# Mutations in a minibinder against a Bacteroidota PIN domain-containing protein

Target sequence: MKVFFDTNILIDFLSDRGAFTKYATILFQFASKKKISIYTSSHAIATTYYILKKYTDDKSLRRKLLDLMDLLEVLDVTKSQVKKALISDRADFEDGIQLLNAESVSGMAYIVTRNLRDFKDTSIPAIGPEAMVAMIEGK

Starting binder sequence: NNDDEWTPEEMDRIHARYLELYDKYYDLAEEALKEELKTQNKDAVYEQIMAIADHLAGKELLAEISQ

Folding the sequences together gives this model.
């Protein structure tokens, strides 16, 4: 199963923030066991750096991001994706980029996010991290 | 049950149930934080609303499908 992590899931995981970190950690453990394949955008990596650099030593943050990049596939954001996101009437431009980025991978099953309402009625359904774990473990 | 993965049809039903729960808890959290929406940074308060909705919906979903 292929899943895409949005920027907020990366931030939650790296900041070690409570319940969200727990379920993101379990999903990375599933990826290490080849039960799922985790994807994110190069844009999400860069955004995570700029948000977290306010709170974390730069060398430590860069190491955490490099280690994170070994746990998932990082997709290139293309000119076509950026242009399509700019033209769209989607309220959040960044979510538009991430959706188009996820759509570039055949068989993407879910976008893992906290912000389900920004991904309503999309070609790839949105799901929260805890629900994603529940679906994998509930069998 | 069984030790097999969910069928595509089962995954769709479980996902639809999650969306119902998420919308329910989103609305409850938004109402519970309505005064904070008037007095605090709206982006920060909506992050709290989304976090509450995701957590409560996911927790309830797990309880339902693990029976």
């Amino acid at each position: 199963m292929k899943v895409f992590f949005d920027t907020n899931i990366l931030i939650d995981f790296l900041s070690d923030r409570g319940a969200f970190t727990k379920y993101a950690t379990i999903l990375f453990q599933f990826a290490s066991k080849k039960k799922i394949s985790i994807y994110t955008s190069s844009h999400a990596i860069a955004t995570t750096y700029y948000i977290l650099k306010k709170y974390t030593d730069d060398k430590s943050l860069r190491r955490k991001l490099l280690d994170l990049m070994d746990l998932l596939e990082v997709l290139d954001v293309t000119k076509s994706q950026v242009k399509k996101a700019l033209i769209s009437d989607r309220a959040d431009f960044e979510d538009g980029i991430q959706l188009l980025n996820a759509e570039s991978v055949s068989g993407m099953a879910y976008i893992v996010t906290r912000n389900l309402r920004d991904f309503k009625d999309t070609s790839i359904p949105a799901i929260g991290p805890e629900a994603m774990v529940a679906m994998i473990e509930g069998k | 049950n069984n030790d097999d993965e969910w069928t595509p049809e089962e995954m769709d039903r479980i996902h639809a149930r999650y969306l119902e729960l998420y919308d329910k808890y989103y609305d409850l959290a938004e109402e519970a934080l309505k005064e904070e929406l008037k007095t605090q940074n709206k982006d920060a308060v909506y992050e709290q609303i989304m976090a509450i909705a995701d957590h409560l919906a996911g927790k309830e979903l797990l309880a339902e499908i693990s029976q």

The site lay mainly toward the C-terminal end of the target, a PIN domain-containing protein from Bacteroidota. It ran from Tyr110 on a strand, past Leu116 and Arg117, through the Pro125–Gly128 loop to the helix carrying Glu130 and Met135. The 67-residue binder met it with two helices and an N-terminal loop. All structures and binding effects described here were predicted, and none was measured.

## D3P

Asp3, in the binder's N-terminal loop, had no consistent contact with the target. With proline there, the modelled interface was essentially unchanged, and the starting design stayed. Pro3 only grazed target Lys139, probably too lightly to matter.

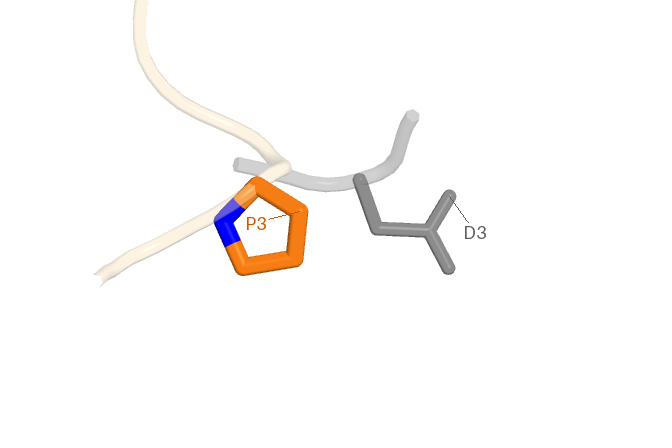
D3P, with the earlier binder laid onto the new pose, the old side chain gray and the new orange; target residues, blue elsewhere, are too distant to draw. Only one of the repeated predictions is pictured each time, with dashes for its possible hydrogen bonds; the description keeps to bonds found in a majority of the models.

## W6I/Y22I

Two binder aromatics became isoleucine. Trp6 had hydrogen-bonded to the backbone of target Met135 and lain against Gly138 and Lys139, while Tyr22 had rested on target Leu116. The variant was less likely to bind, by the model, and was dropped. It could not be placed reliably on the target. Lost aromatic surface may have been responsible, but the two effects could not be separated.

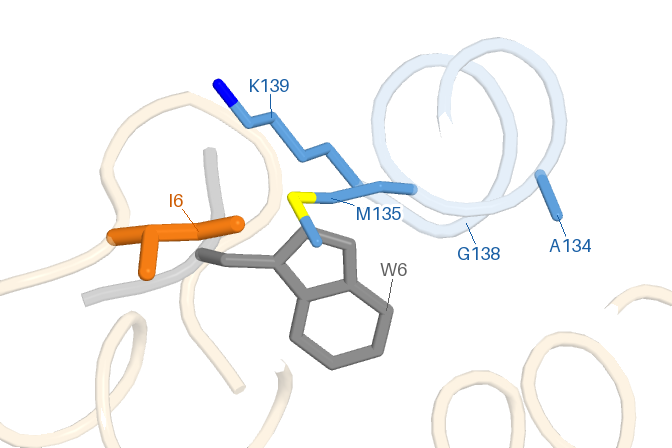
W6I beside target Ala134, Met135, Gly138 and Lys139.

## L19F

Leu19, on the binder's first helix, just brushed target Leu116 and Ala126. Phenylalanine here was expected to reduce affinity and was not kept. No dependable pose emerged, so crowding by the larger ring was only a guess.

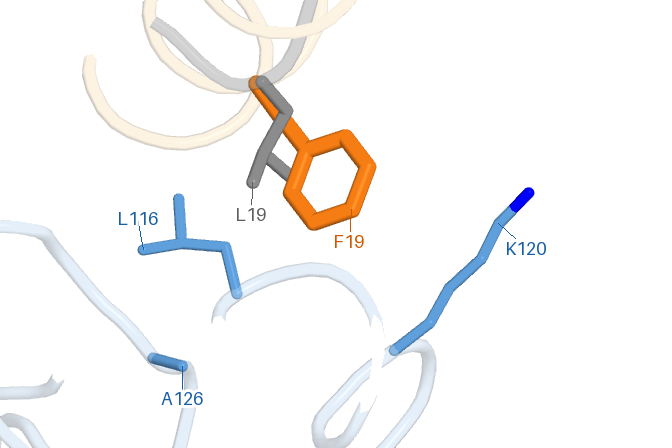
L19F beside target Leu116, Lys120 and Ala126.

## L19V

The same leucine, in light contact with target Leu116 and Ala126, next became valine. The modelled interface improved, making this the best design so far. Val19 had no persistent target contact, but binder Met50 now reached target Arg114. A smaller side chain perhaps let the neighbouring residues settle more closely.

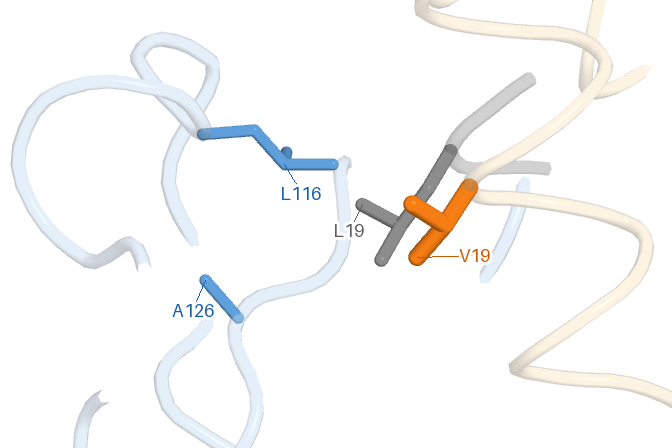
L19V beside target Leu116 and Ala126.

## D3S

In the Val19 design, binder Asp3 grazed target Lys139. Serine left predicted affinity about the same and was not adopted. Ser3 touched that lysine just as lightly, and a new contact between binder Asp54 and target Arg114 brought no evident benefit.

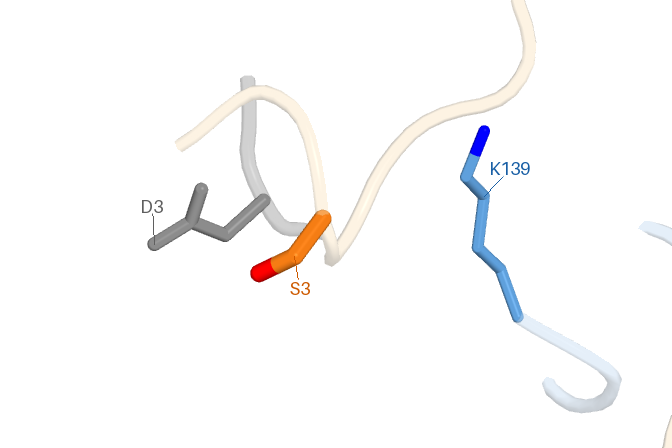
D3S beside target Lys139.

## D23F/S66R

Binder Asp23, which formed a salt bridge with target Arg117, became phenylalanine, and binder Ser66, which skimmed target Gly138, became arginine. The pair was expected to enhance affinity, and both were carried forward.

Phe23 lay against target Leu116 and Arg117, while Arg66 paired with target Glu137. Target Arg117 also lost its salt bridge to binder Asp27 but gained a hydrogen bond with Tyr26, and a backbone hydrogen bond with target Lys139 shifted from binder Glu5 to Asp4. Covering the leucine and the arginine's aliphatic stem may have been worth more than exposed salt bridges, although neither mutation was tested alone.

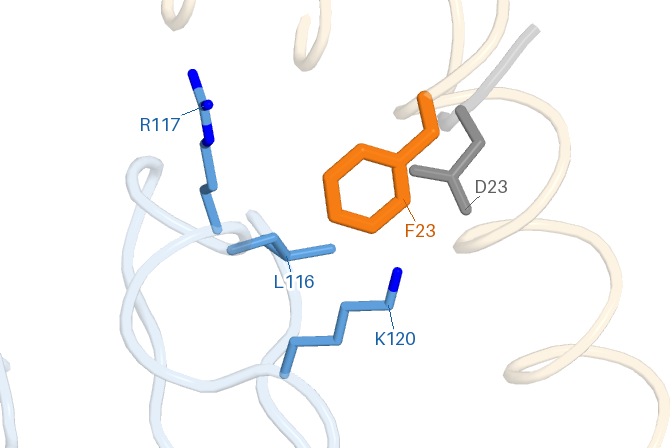
D23F beside target Leu116, Arg117 and Lys120.

## D3E

Binder Asp3, still at the fringe of target Lys139, was lengthened to glutamate. By the model, binding was about as likely as before, so aspartate stayed. Glu3 found no regular partner, consistent with a position at the margin of the interface.

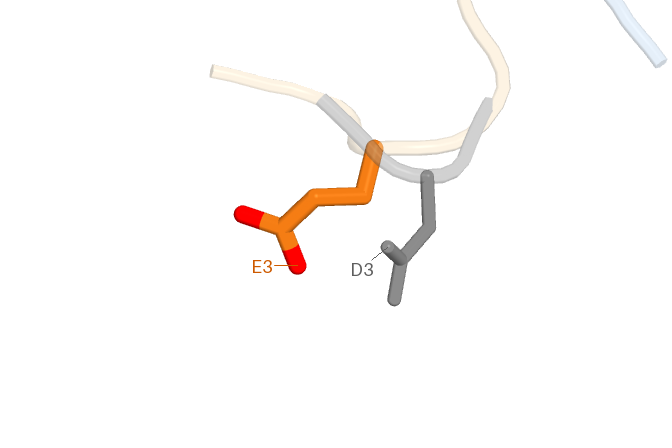
D3E, with no target residue near enough to draw.

## M50D

Met50, on the binder's second helix, lay across target Arg114 and Asn115. With aspartate in its place the modelled interface deteriorated, and methionine was retained. Asp50 touched only Asn115 and formed no salt bridge with the arginine. It probably lacked the reach and nonpolar surface to cover this loop.

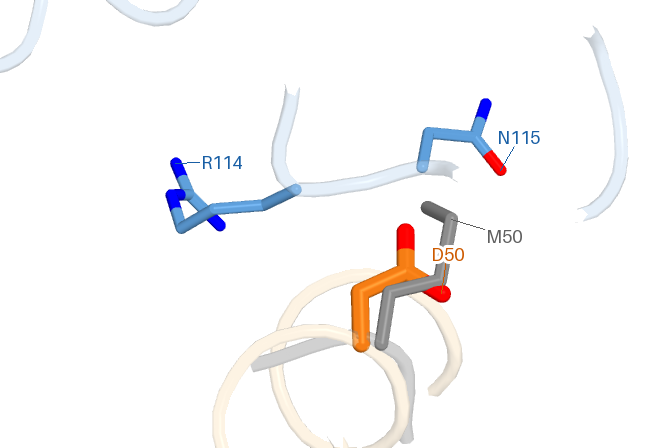
M50D beside target Arg114 and Asn115.

## G58A

Binder Gly58, also on the second helix, scarcely reached target Glu130. The alanine variant was more likely to bind, by the model, and became the best design so far. Its methyl group sat against target Glu130 and Ala131, probably filling a small gap. Alanine's greater helix propensity may also have helped.

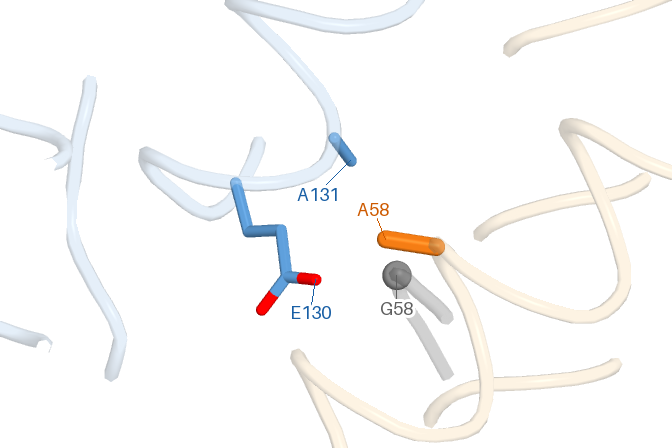
G58A beside target Glu130 and Ala131.

## L62F

Binder Leu62, by now in only glancing contact with target Ala134, became phenylalanine. The modelled interface held level, and leucine stayed. Phe62 spread over target Ala131, Ala134 and Met135, binder Arg66 hydrogen-bonded to the Ala134 backbone, and binder Glu47 switched its salt bridge from target Arg17 to Arg114. Why the extra contacts brought no gain was unclear.

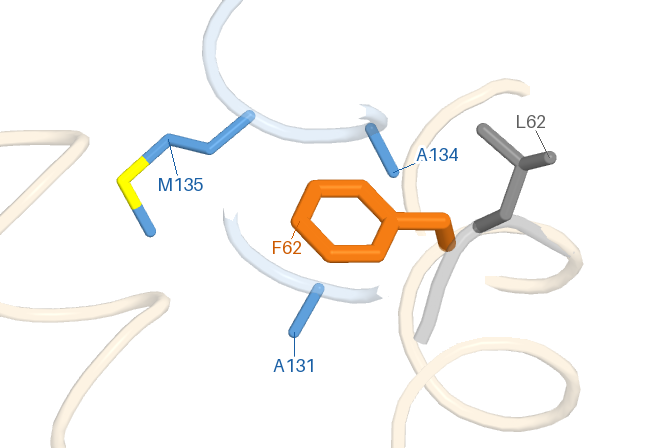
L62F beside target Ala131, Ala134 and Met135.

## W6Q

Glutamine replaced binder Trp6, which had hydrogen-bonded to the target's Met135 backbone and covered Gly138 and Lys139. This was expected to reduce affinity, so tryptophan remained. Gln6 made no lasting target contact, binder Glu10 lost a salt bridge to target Lys139, and binder Met11 left target Met1. Glutamine can also donate a hydrogen bond, which suggested that the broad indole ring was what held the loop in place.

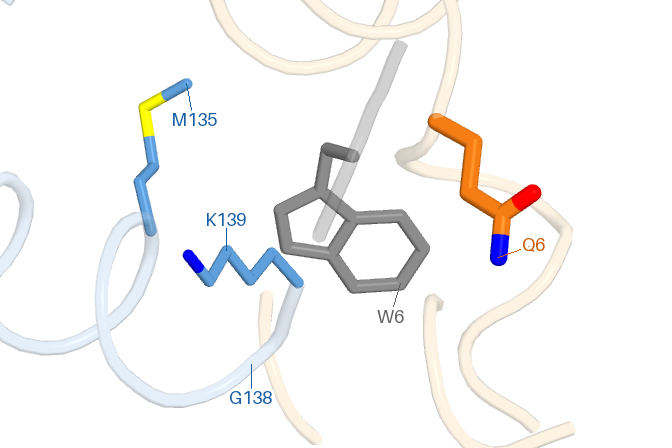
W6Q beside target Met135, Gly138 and Lys139.

## H15M

Binder His15 nestled among target Tyr110, Pro125 and Ile127 and hydrogen-bonded to the Ala126 backbone. Methionine made the design far less likely to bind, by the model, and was rejected. There was no trustworthy pose to inspect, but a flexible thioether presumably could replace neither the flat ring nor its hydrogen bond.

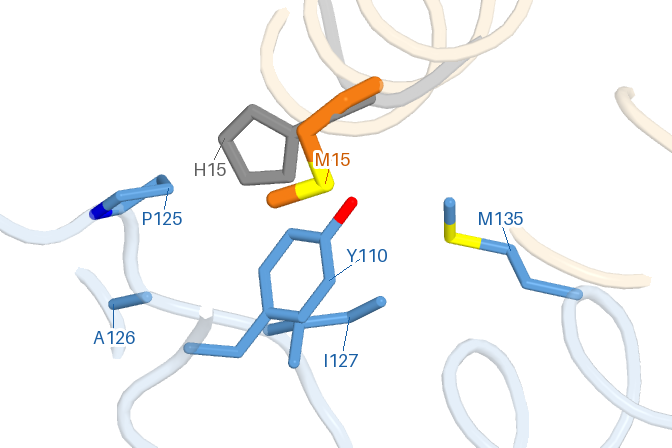
H15M beside target Tyr110, Pro125, Ala126, Ile127 and Met135.

## D54F

Binder Asp54 sat against target Gly128 and hydrogen-bonded to the backbone of Glu130, close to that residue's own negative charge. On mutation to phenylalanine the modelled interface deteriorated sharply, and the variant was discarded. Its placement was uncertain. The carboxylate had probably been capping exposed backbone amides at the start of the target helix, a role that seemed to outweigh the charge repulsion.

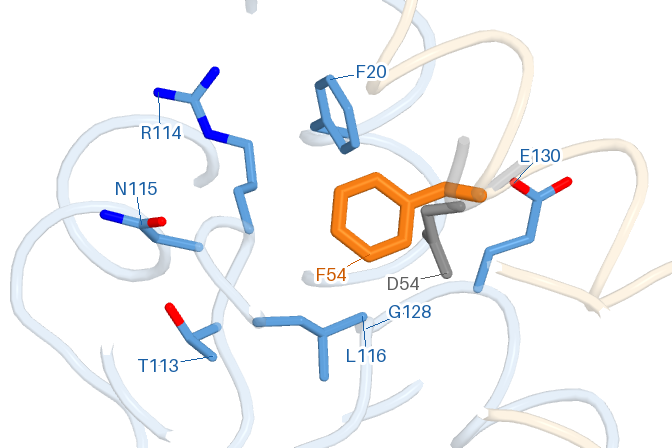
D54F amid target residues including Phe20, Arg114, Leu116, Gly128 and Glu130.

## Y22Q/D54A

Binder Tyr22, which rested on target Leu116 and now hydrogen-bonded to the Arg114 backbone, became glutamine. Binder Asp54, against target Gly128 and the Glu130 backbone, became alanine. Together they were expected to reduce affinity greatly, and neither was kept. No reliable pose was found. Loss of the proposed helix cap could have explained this, but so could loss of the tyrosine's contacts.

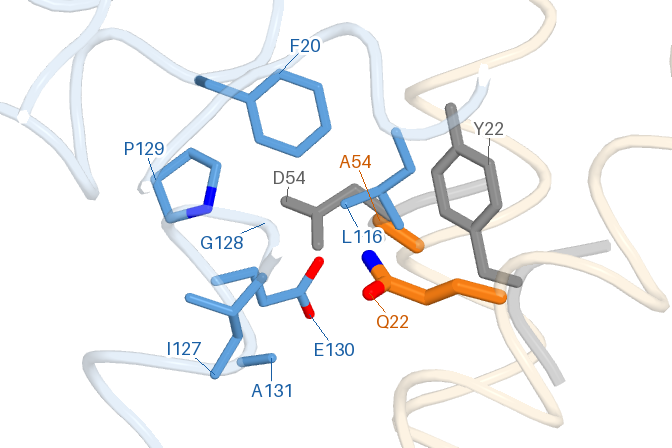
Y22Q/D54A amid target residues including Leu116, Ile127, Gly128, Glu130 and Ala131.

## E47K

Binder Glu47 formed a salt bridge with target Arg17, and lysine reversed its charge. The modelled interface improved, and this became the best design so far. Lys47 itself only brushed target Arg114. Elsewhere, binder Asp54 added contact with target Glu130 and a hydrogen bond to the Ala131 backbone, binder Leu62 settled onto target Ala134, and binder Glu10 lost its salt bridge to target Lys139. The benefit may have come indirectly from a shift in seating, since the lysine's own contact did not explain it.

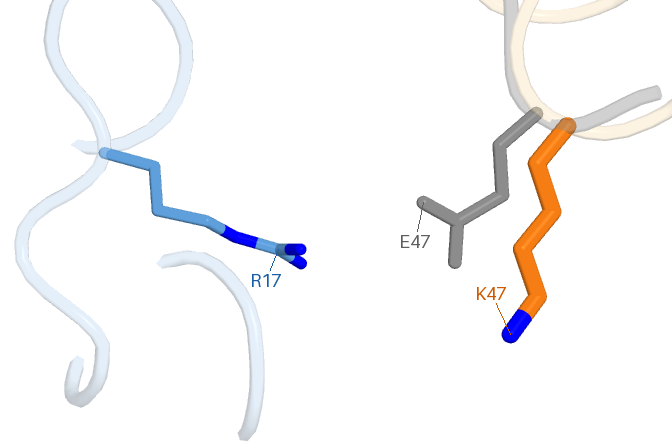
E47K beside target Arg17.

## Y18E

Binder Tyr18 lay among target Leu116, Ile127 and Ala131 and hydrogen-bonded to the Gly128 backbone. With glutamate there, binding was much less likely, by the model, and tyrosine stayed. The variant had no well-defined pose. Exchanging an aromatic ring for a charge on this nonpolar patch probably cost both packing and desolvation energy.

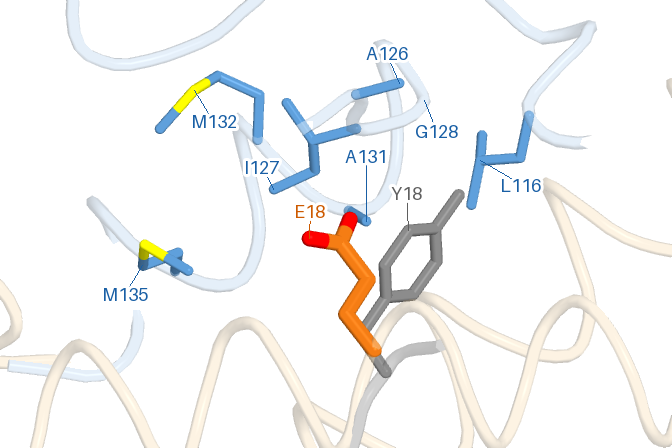
Y18E laid onto the earlier design's pose, amid target residues including Leu116, Ile127, Gly128 and Ala131.

## A51Q/D54H

Binder Ala51, which just reached target Arg114, became glutamine. Histidine replaced binder Asp54, which had touched target Gly128 and Glu130 and hydrogen-bonded to the Glu130 and Ala131 backbones. The modelled interface deteriorated severely, and the pair was dropped.

Gln51 met target Phe20, while His54 lay against target Arg114 and Leu116 and hydrogen-bonded to the Arg114 backbone. Binder Tyr22 lost its own bond to that backbone, and binder His55 lost its hold on target Glu130. This again fitted a capping role for Asp54, though Gln51 may have contributed.

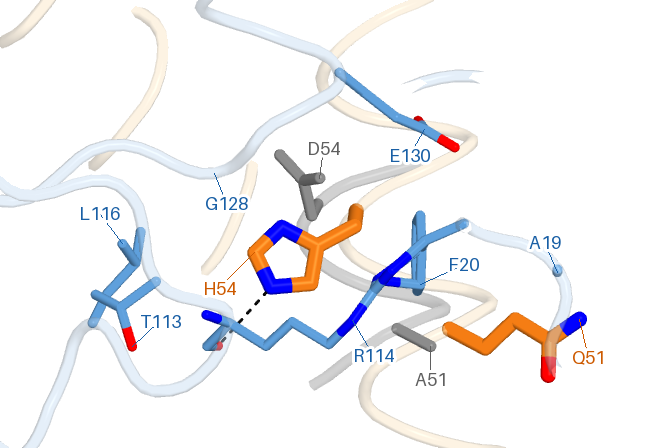
A51Q/D54H amid target residues including Phe20, Arg114, Leu116, Gly128 and Glu130.

## I65T

Ile65, near the binder's C-terminus, rested on target Gly138. Threonine was expected to reduce affinity and was not retained. Thr65 hardly reached the glycine and binder Leu62 slipped off target Ala134, although binder Glu10 regained its salt bridge to target Lys139. The smaller, more polar side chain probably loosened this end of the helix.

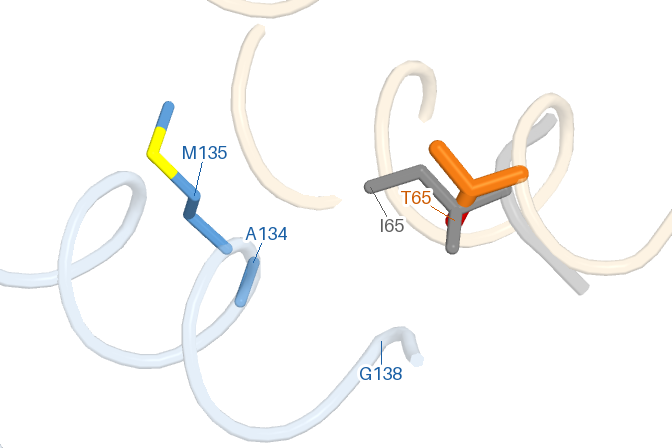
I65T beside target Ala134, Met135 and Gly138.

## L19V/D23F/E47K/G58A/S66R

The best design overall was the one reached with E47K: NNDDEWTPEEMDRIHARYVELYFKYYDLAEEALKEELKTQNKDAVYKQIMAIADHLAAKELLAEIRQ

By the model, it was far more likely to bind than the starting design, and its interface was predicted with confidence.

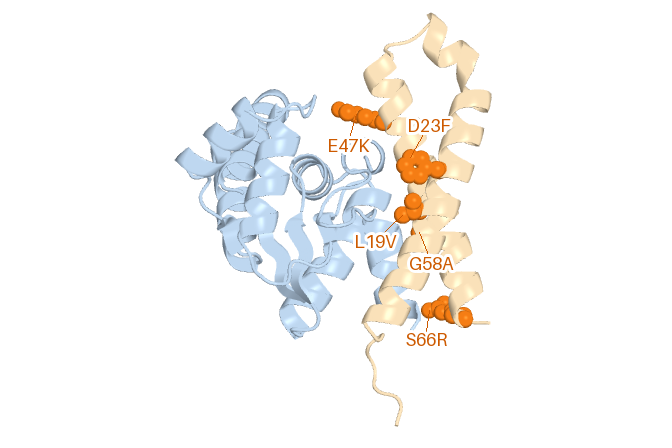
The final complex, with the target pale blue, the binder pale orange and the side chains that differ from the start as orange spheres.

## What the predictions favoured

Against this target, the predictions favoured binder rings that combined packing with a hydrogen bond to the target backbone: Trp6 at Met135, His15 at Ala126 and Tyr18 at Gly128. Binder Tyr22 did likewise at target Arg114, though it was never changed alone. On the second helix they favoured Asp54, a short hydrogen-bond acceptor facing the backbone of target Glu130 and Ala131. Every variant lacking His15, Tyr18 or Asp54 fared far worse.

Around these, the model preferred nonpolar binder side chains of suitable size: valine at 19, methionine at 50, alanine at 58 and isoleucine at 65. Phe23, over target Leu116 and Arg117, was favoured jointly with Arg66, whose salt bridge was not among the final contacts. Lysine was preferred to glutamate at 47, while the changes at 3 and 62 made little difference.

The predictions argued against a bulky ring at binder position 19, acidic residues at 18 or 50, and smaller polar ones at 6 or 65. Salt bridges appeared more expendable than close packing and hydrogen bonds to the target backbone.